# Designing a minibinder for a Thalassospira transferase domain

The target is a 4'-phosphopantetheinyl transferase domain-containing protein from Thalassospira, possibly just one domain of it.

Target sequence: MLRNLALKHLGPSQAFEVSKEPSGRPVVRLSDKALMASISHSRDLVCVALGCDEQIAVGIDVEFHEPDRNIEGMIRSLGWADVGLSAGAFYNEWCLYEARFKATGITARNEQPEMCVCALAVPAQYSGMLVWASEPSDSSNR

The site spans a β-sheet, an N-terminal helix and nearby loops. The starting 75-residue binder pairs its third strand with that sheet and lays its second helix alongside.

Starting binder: HPEIRREIHEIPVNDDGNILILDPVPEVYPDGSETLAVIVVIARAEEFLDIVARREGPEIAKILRIARDLLKLLN

All structures and changes in binding here are predictions rather than measurements. Each candidate adds its substitutions to the running best and is compared with it.

## Helix 2 and the neighbouring target loop

Problem: Is the L36Y, E59T, K62H, A67L candidate a predicted improvement or regression in binding?

Solution: A regression. The binder shifts. On strand 3, Tyr36 loses leucine's contacts with target His9 and Cys52. On helix 2, Thr59 gives up the salt bridge to target Arg3, His62 reaches target Phe16, and Leu67 still meets target Val48. No single substitution can be blamed.

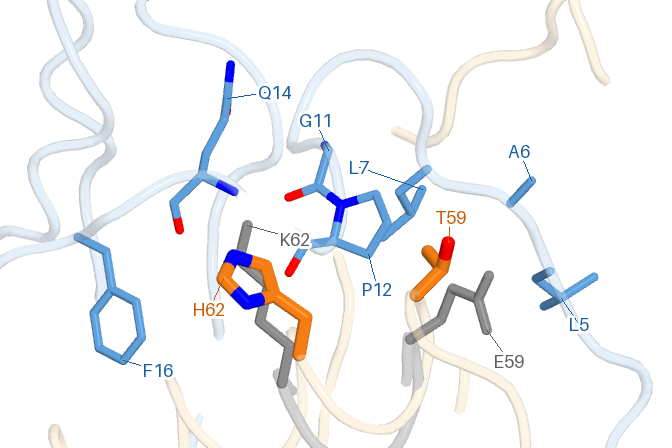
K62H and E59T near target Leu7, Gly11, Gln14 and Phe16, with old side chains gray, new ones orange and target residues blue. Here and below, any dashes link polar atoms that lie close in one sampled model; a bond that most other predictions lack is treated as absent in the text.

Problem: Predict the outcome of I63V and I66W on complex formation.

Solution: It is predicted to be strongly disfavoured. The shorter Val63 loses target Leu10. Trp66 reaches that leucine and keeps target Phe16, but leaves target Val28. The two isoleucines probably fit this hydrophobic surface better.

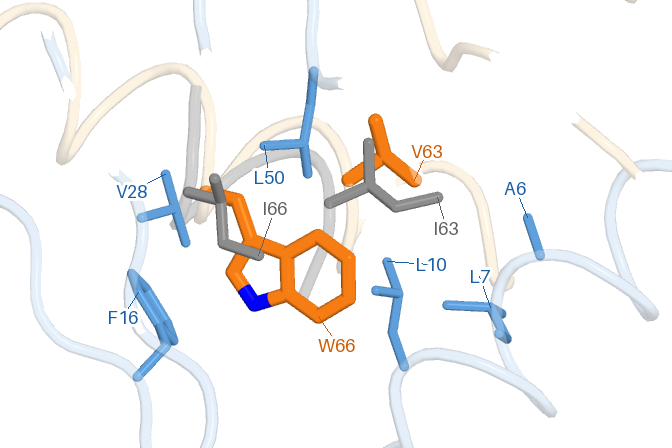
I66W and I63V near target Leu10, Phe16, Val28 and Leu50.

Problem: True or false: H1P, E46P and K62Y would boost predicted affinity.

Solution: True, it goes up. Tyr62 keeps lysine's packing on target Leu10 and extends it to Ser13, Gln14 and Phe16, plausibly helped by its broad ring. Pro46, in helix 1, meets target Val46, where glutamate had no steady contact. Pro1 has no lasting partner. The three carry forward together as the running best.

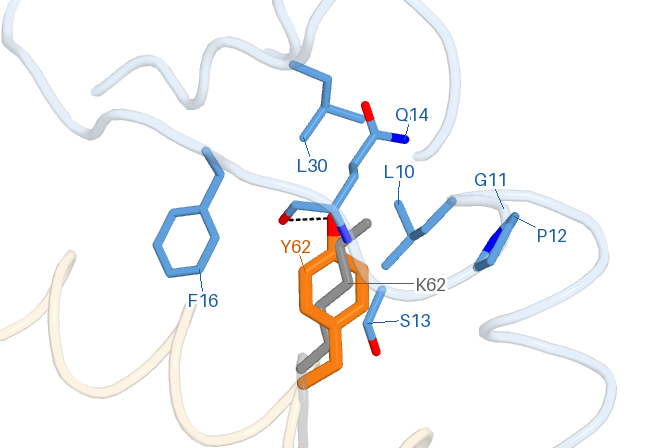
K62Y beside target Leu10, Ser13, Gln14 and Phe16.

Problem: Classify predicted binding after I39P, A43V, P46E and Y62R as increased, decreased or unchanged.

Solution: Greatly decreased. Arg62 loses the ring's packing on target Phe16, and Glu46 leaves target Val46. Pro39 and Val43 retain backbone bonds to the target, but proline lacks an amide hydrogen and may strain strand 3, whose bond from Ala37 to target Cys52 disappears.

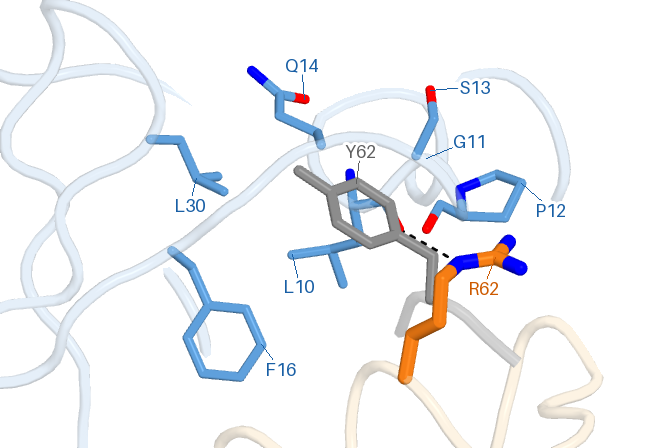
Y62R beside target Leu10, Pro12 and Phe16.

## The binder's sheet and helical face

Problem: What is the predicted net effect on binding of L20Y, L22Y, A43S and L70E?

Solution: A large loss. No reliable pose emerges, so the new contacts are unknown. Leu20 and Leu22 lay near target Ala121 and Leu120, and Ala43 paired with target Val46. Leu70 sat among target Val18, Val28, Ala37 and Val48, where burying a charge is probably costly.

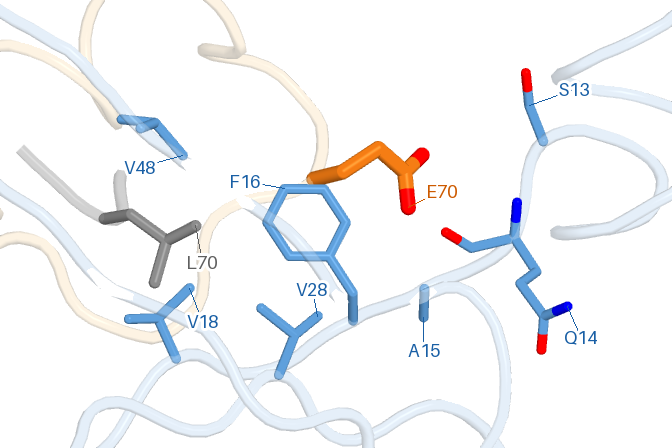
L70E laid onto the earlier pose, near target Val18, Val28 and Val48.

Problem: Would adopting L20Y, A37I and V40L improve our predicted hit?

Solution: No, it is a setback. Tyr20 leaves target Ala121. Ile37 keeps its backbone bond but trades target Trp132 for Ile56. Leu40 only grazes the sheet where valine packed against target Ala49 and Leu130, suggesting that shape matters as well as hydrophobicity.

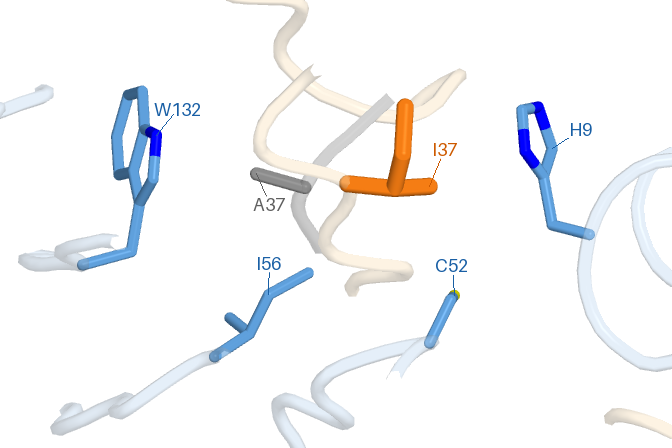
A37I near target Cys52, Ile56 and Trp132.

Problem: Is the E59D, L73K candidate a predicted improvement or regression?

Solution: Neither; it performs on par. Asp59 trades the salt bridge with target Arg3 for hydrogen bonds to the target backbone from Asn4 to Leu7. Lys73 keeps target Val18 but loses Lys20 and Pro26. Gains and losses may cancel, and the running best stays.

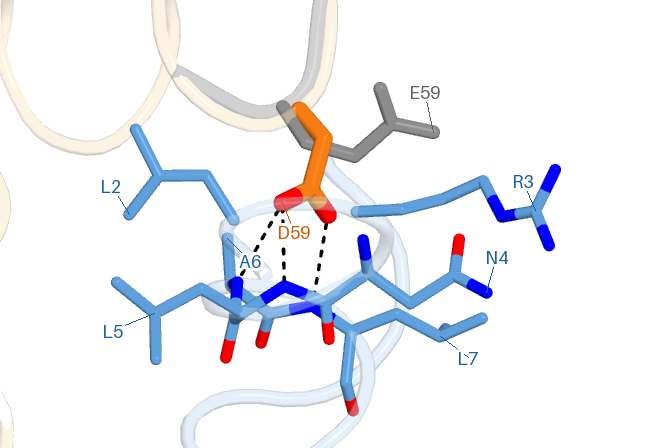
E59D beside target Arg3 through Leu7.

Problem: Predict the outcome of A37V, I39V, P58T and L73W on complex formation.

Solution: It is predicted to be strongly disfavoured. The pose moves. Val37 exchanges target Trp132 for Ile56, Val39 loses target Leu5, and Thr58 remains peripheral. Trp73 retains only target Val18, but so did the tolerated lysine, so that loss alone seems an insufficient explanation.

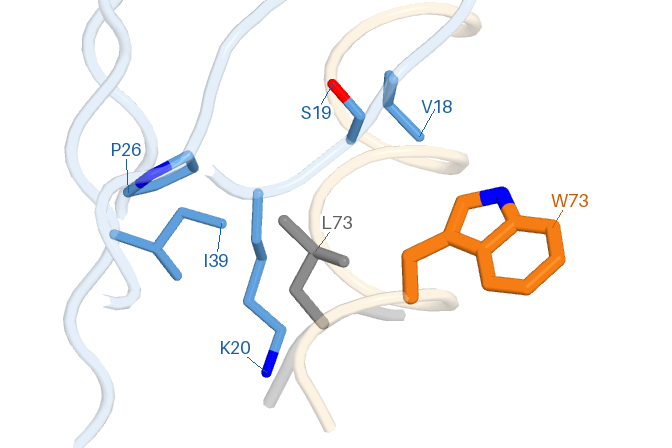
L73W near target Val18, Lys20 and Pro26.

Problem: True or false: D23E, A43V and P46E would boost predicted affinity.

Solution: False; it goes down. Glu46 replaces packing on target Val46 with a negative charge near target Asp44, which may repel it. Val43 keeps its backbone bond and adds packing on target Val46, while Glu23 meets target Arg3 instead of Leu5.

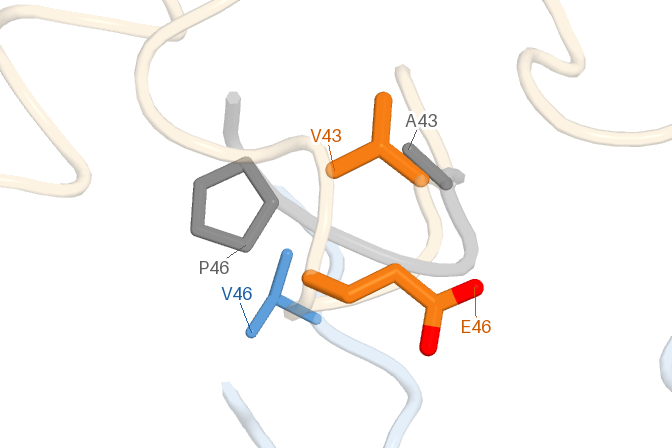
A43V and P46E beside target Val46.

Problem: Classify the predicted effect of I8L, N14D, P46E and E59R on binding.

Solution: Decreased. Leu8 gains target Cys118, and Asp14 stays clear of the interface. Arg59 cannot keep the salt bridge to target Arg3 and rests on Leu2 and Leu7 instead. Glu46 again loses target Val46, a recurring but unisolated suspect.

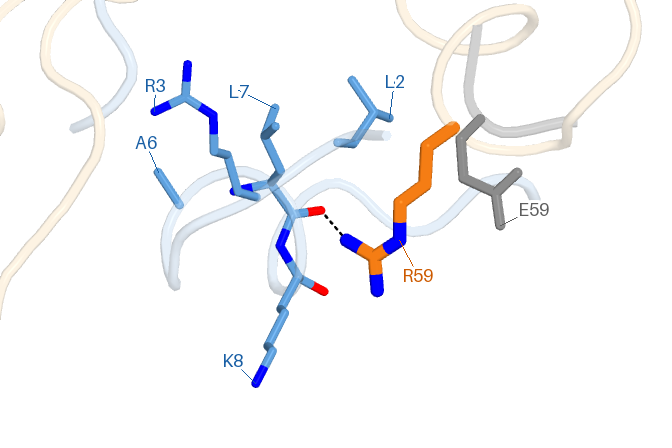
E59R near target Leu2, Arg3 and Leu7.

## Strand 3 and its surroundings

Problem: What is the predicted net effect on binding of H9F, I39L and A43N?

Solution: A large loss. Leu39 and Asn43 lose the backbone bonds to target Leu50 and Val46, and the binder shifts. Leucine favours strands less than branched isoleucine, and asparagine favours them little, which may contribute. Phe9 spreads from target Leu2 onto Met1 and Arg3 without compensating.

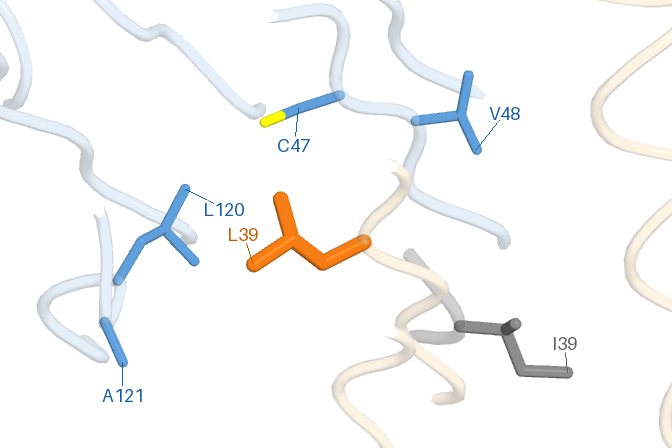
I39L near target Cys47, Val48 and Leu120, with the old binder laid onto the new pose.

Problem: Would adopting E7K, I8L, V41N and A43R improve our predicted hit?

Solution: No, it is a major setback. Asn41 and Arg43 lose the backbone bonds to target Val48 and Val46 as the pose moves. Polar side chains probably suit this hydrophobic seam poorly. On strand 1, Lys7 approaches the like charge of target Arg3, and Leu8 finds no steady partner.

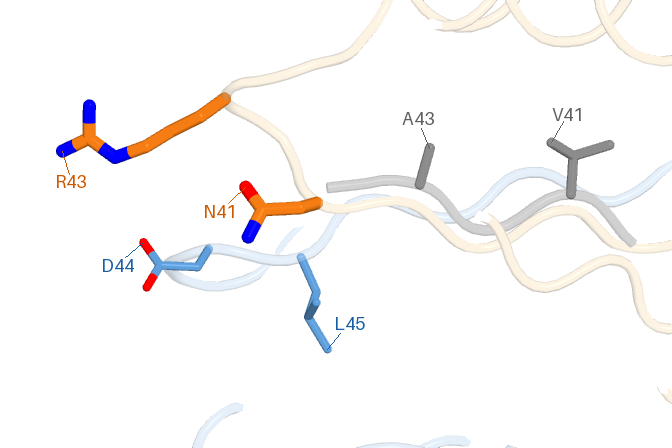
V41N and A43R near target Asp44 and Leu45, with the old binder laid onto the new pose.

Problem: Is the R6L, V41Y, I66V, L73E candidate a predicted improvement or regression?

Solution: A large regression. Tyr41 keeps its backbone bond, but the binder shifts, and Val66 and Glu73 lose the hydrophobic patch around target Phe16 and Val18. Leu6 meets target Trp132 but cannot make arginine's hydrogen bond to target Ala119.

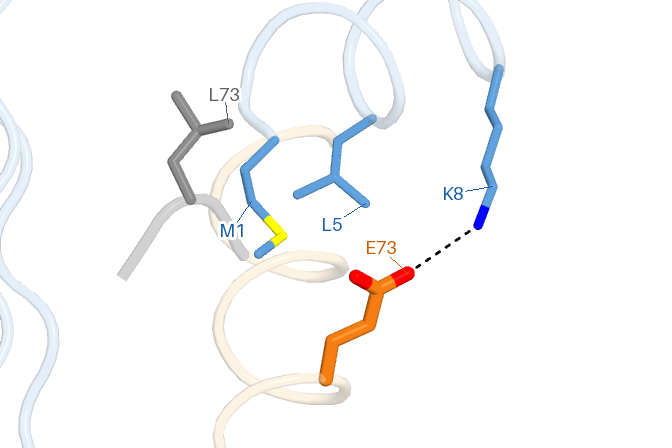
L73E near target Met1, Leu5 and Lys8, with the old binder laid onto the new pose.

Problem: Predict the outcome of R6H, V38T, A43L and L71F on complex formation.

Solution: It is predicted to be disfavoured. His6 leaves target Cys118 and Ala119 for Trp132. Thr38 brings a hydroxyl to a nonpolar patch and loses target Ala49 and Leu130. Leu43 stays paired, while Phe71 keeps target Val46 but loses Val48.

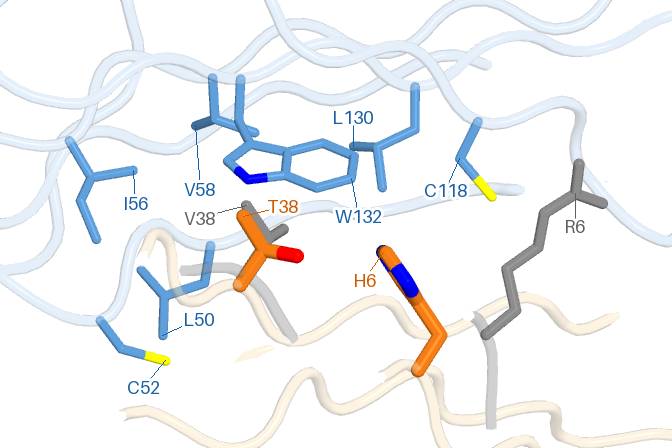
V38T and R6H near target Val58, Cys118, Leu130 and Trp132.

Problem: True or false: E7K, V38A, P58D and L74M would boost predicted affinity.

Solution: False; it stays level, and the running best is kept. Met74 preserves leucine's packing on target Ile39 and His41, while Lys7 and Asp58 scarcely engage. Ala38 gives up most of valine's packing, so lost packing here seems an incomplete explanation for the threonine candidate's decline.

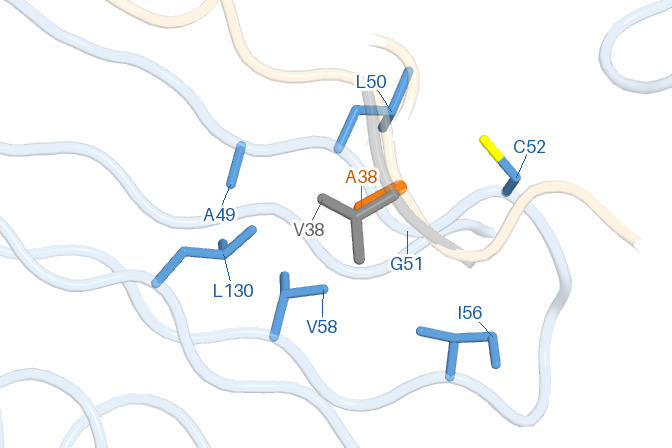
V38A near target Ala49, Val58 and Leu130.

Problem: Classify the predicted effect of V40T and I66R on binding.

Solution: Decreased. Thr40 only brushes target Ala49 and Leu130, and Arg66 keeps target Phe16 but loses Val28. Both bring polar groups to hydrophobic surfaces. Nonpolar replacements also accompanied losses at both positions, so precise fit probably matters too.

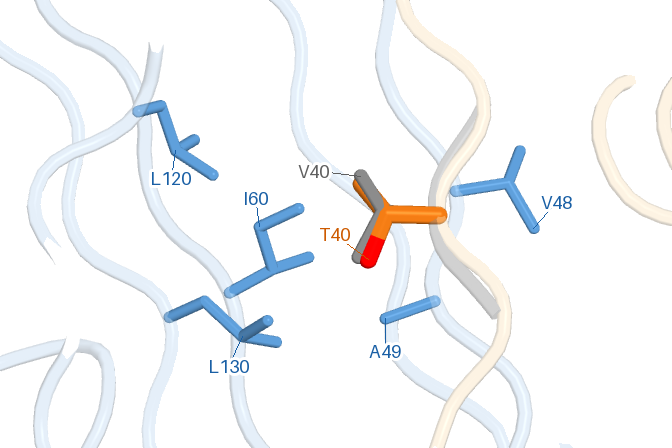
V40T near target Ala49, Ile60 and Leu130.

## Strand 2 and the target's N-terminal helix

Problem: What is the predicted net effect on binding of D23E, P24F, E59R and Y62H?

Solution: A net gain. Where proline grazed target Trp132, Phe24 packs against target Leu2, Arg3 and Ala6. Arg59 trades the salt bridge for a hydrogen bond to target Leu7's backbone, His62 keeps target Phe16, and Glu23 leaves target Leu5. All but P24F appeared in earlier losing candidates, so context or the new phenylalanine may matter. All four join the running best.

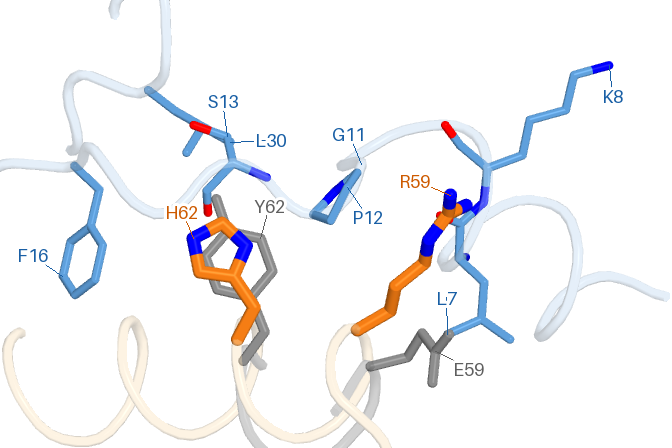
Y62H and E59R near target Leu7, Pro12 and Phe16.

Problem: Would adopting F24Q, E34D, R44K and R65Q improve our predicted hit?

Solution: No, it is a major setback. Polar Gln24 loses the ring's packing on the target's N-terminus, and Lys44 loses arginine's salt bridge to target Asp44. Asp34 gains a salt bridge to target Lys8 and Gln65 packs on target Phe16, apparently too little to compensate.

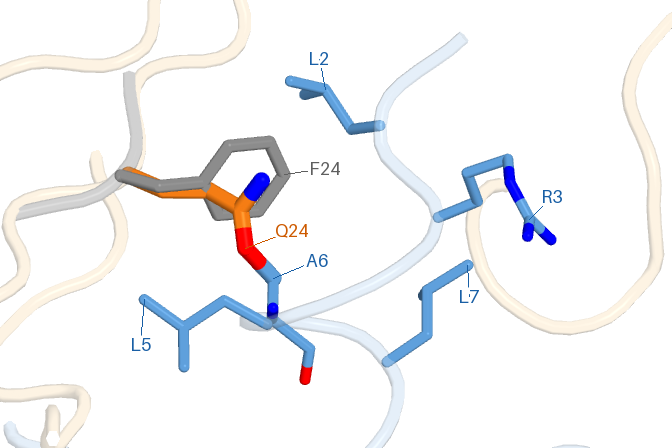
F24Q near target Leu2, Arg3 and Ala6.

Problem: Is the N14D, P26Y candidate a predicted improvement or regression?

Solution: An improvement. Neither new side chain steadily touches the target, and Tyr26 gives up proline's contact with target Leu2. Elsewhere, binder Ala37 gains target Trp132 and binder Arg65 gains target Phe16. Direct contacts do not explain the result. Both substitutions are kept.

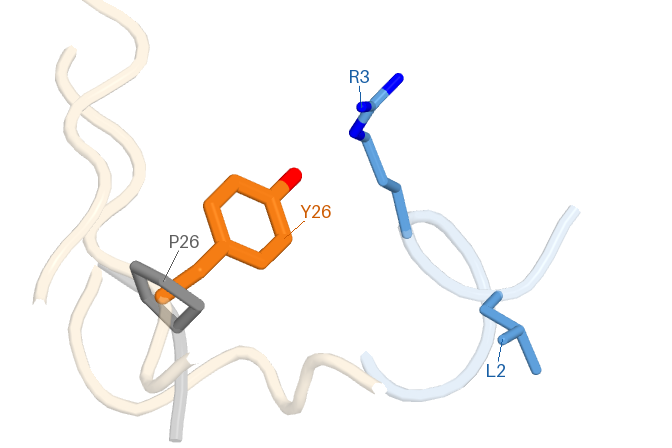
P26Y near target Leu2 and Arg3.

## The whole interface

This candidate is the overall best, predicted to bind far better than the start, with a confidently modelled interface. It carries H1P, N14D, D23E, P24F, P26Y, E46P, E59R and K62H.

Final binder: PPEIRREIHEIPVDDDGNILILEFVYEVYPDGSETLAVIVVIARAPEFLDIVARREGPRIAHILRIARDLLKLLN

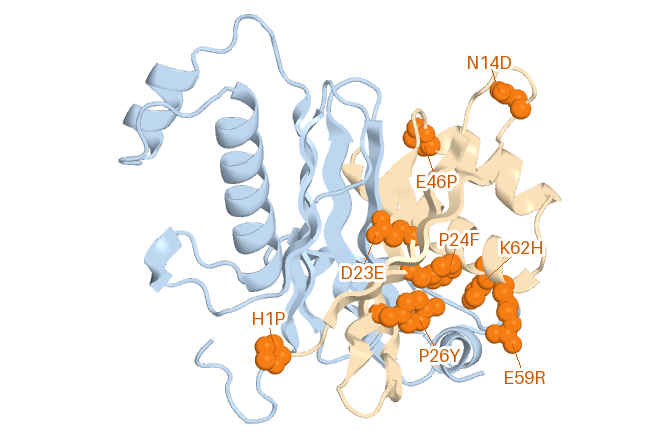
The final complex, with the target pale blue, the binder pale orange and side chains that differ from the start as orange spheres.

The predictions favour an intact strand 3, with binder Ala37, Ile39, Val41 and Ala43 bonded backbone to backbone with target Cys52, Leu50, Val48 and Val46. Small nonpolar residues at binder positions 38 and 40 suit the sheet around target Leu130. Next to the strand, they favour Arg44 against target Asp44 and Pro46 against target Val46.

On helix 2, they favour an aromatic ring at 62 beside target Phe16, with aliphatic residues at 66, 67, 70 and 71 covering the surface from that phenylalanine to target Val46 and Val48. Positions 59, 73 and 74 allow some variation. Phe24 accompanies a gain, though its contacts do not persist in the final model.

The predictions disfavour disturbing the paired strand, replacing Ala43, Val40 or Ile66, putting glutamate at 46, and placing charges in the hydrophobic centre. Because substitutions came in groups, these are patterns across candidates rather than isolated effects.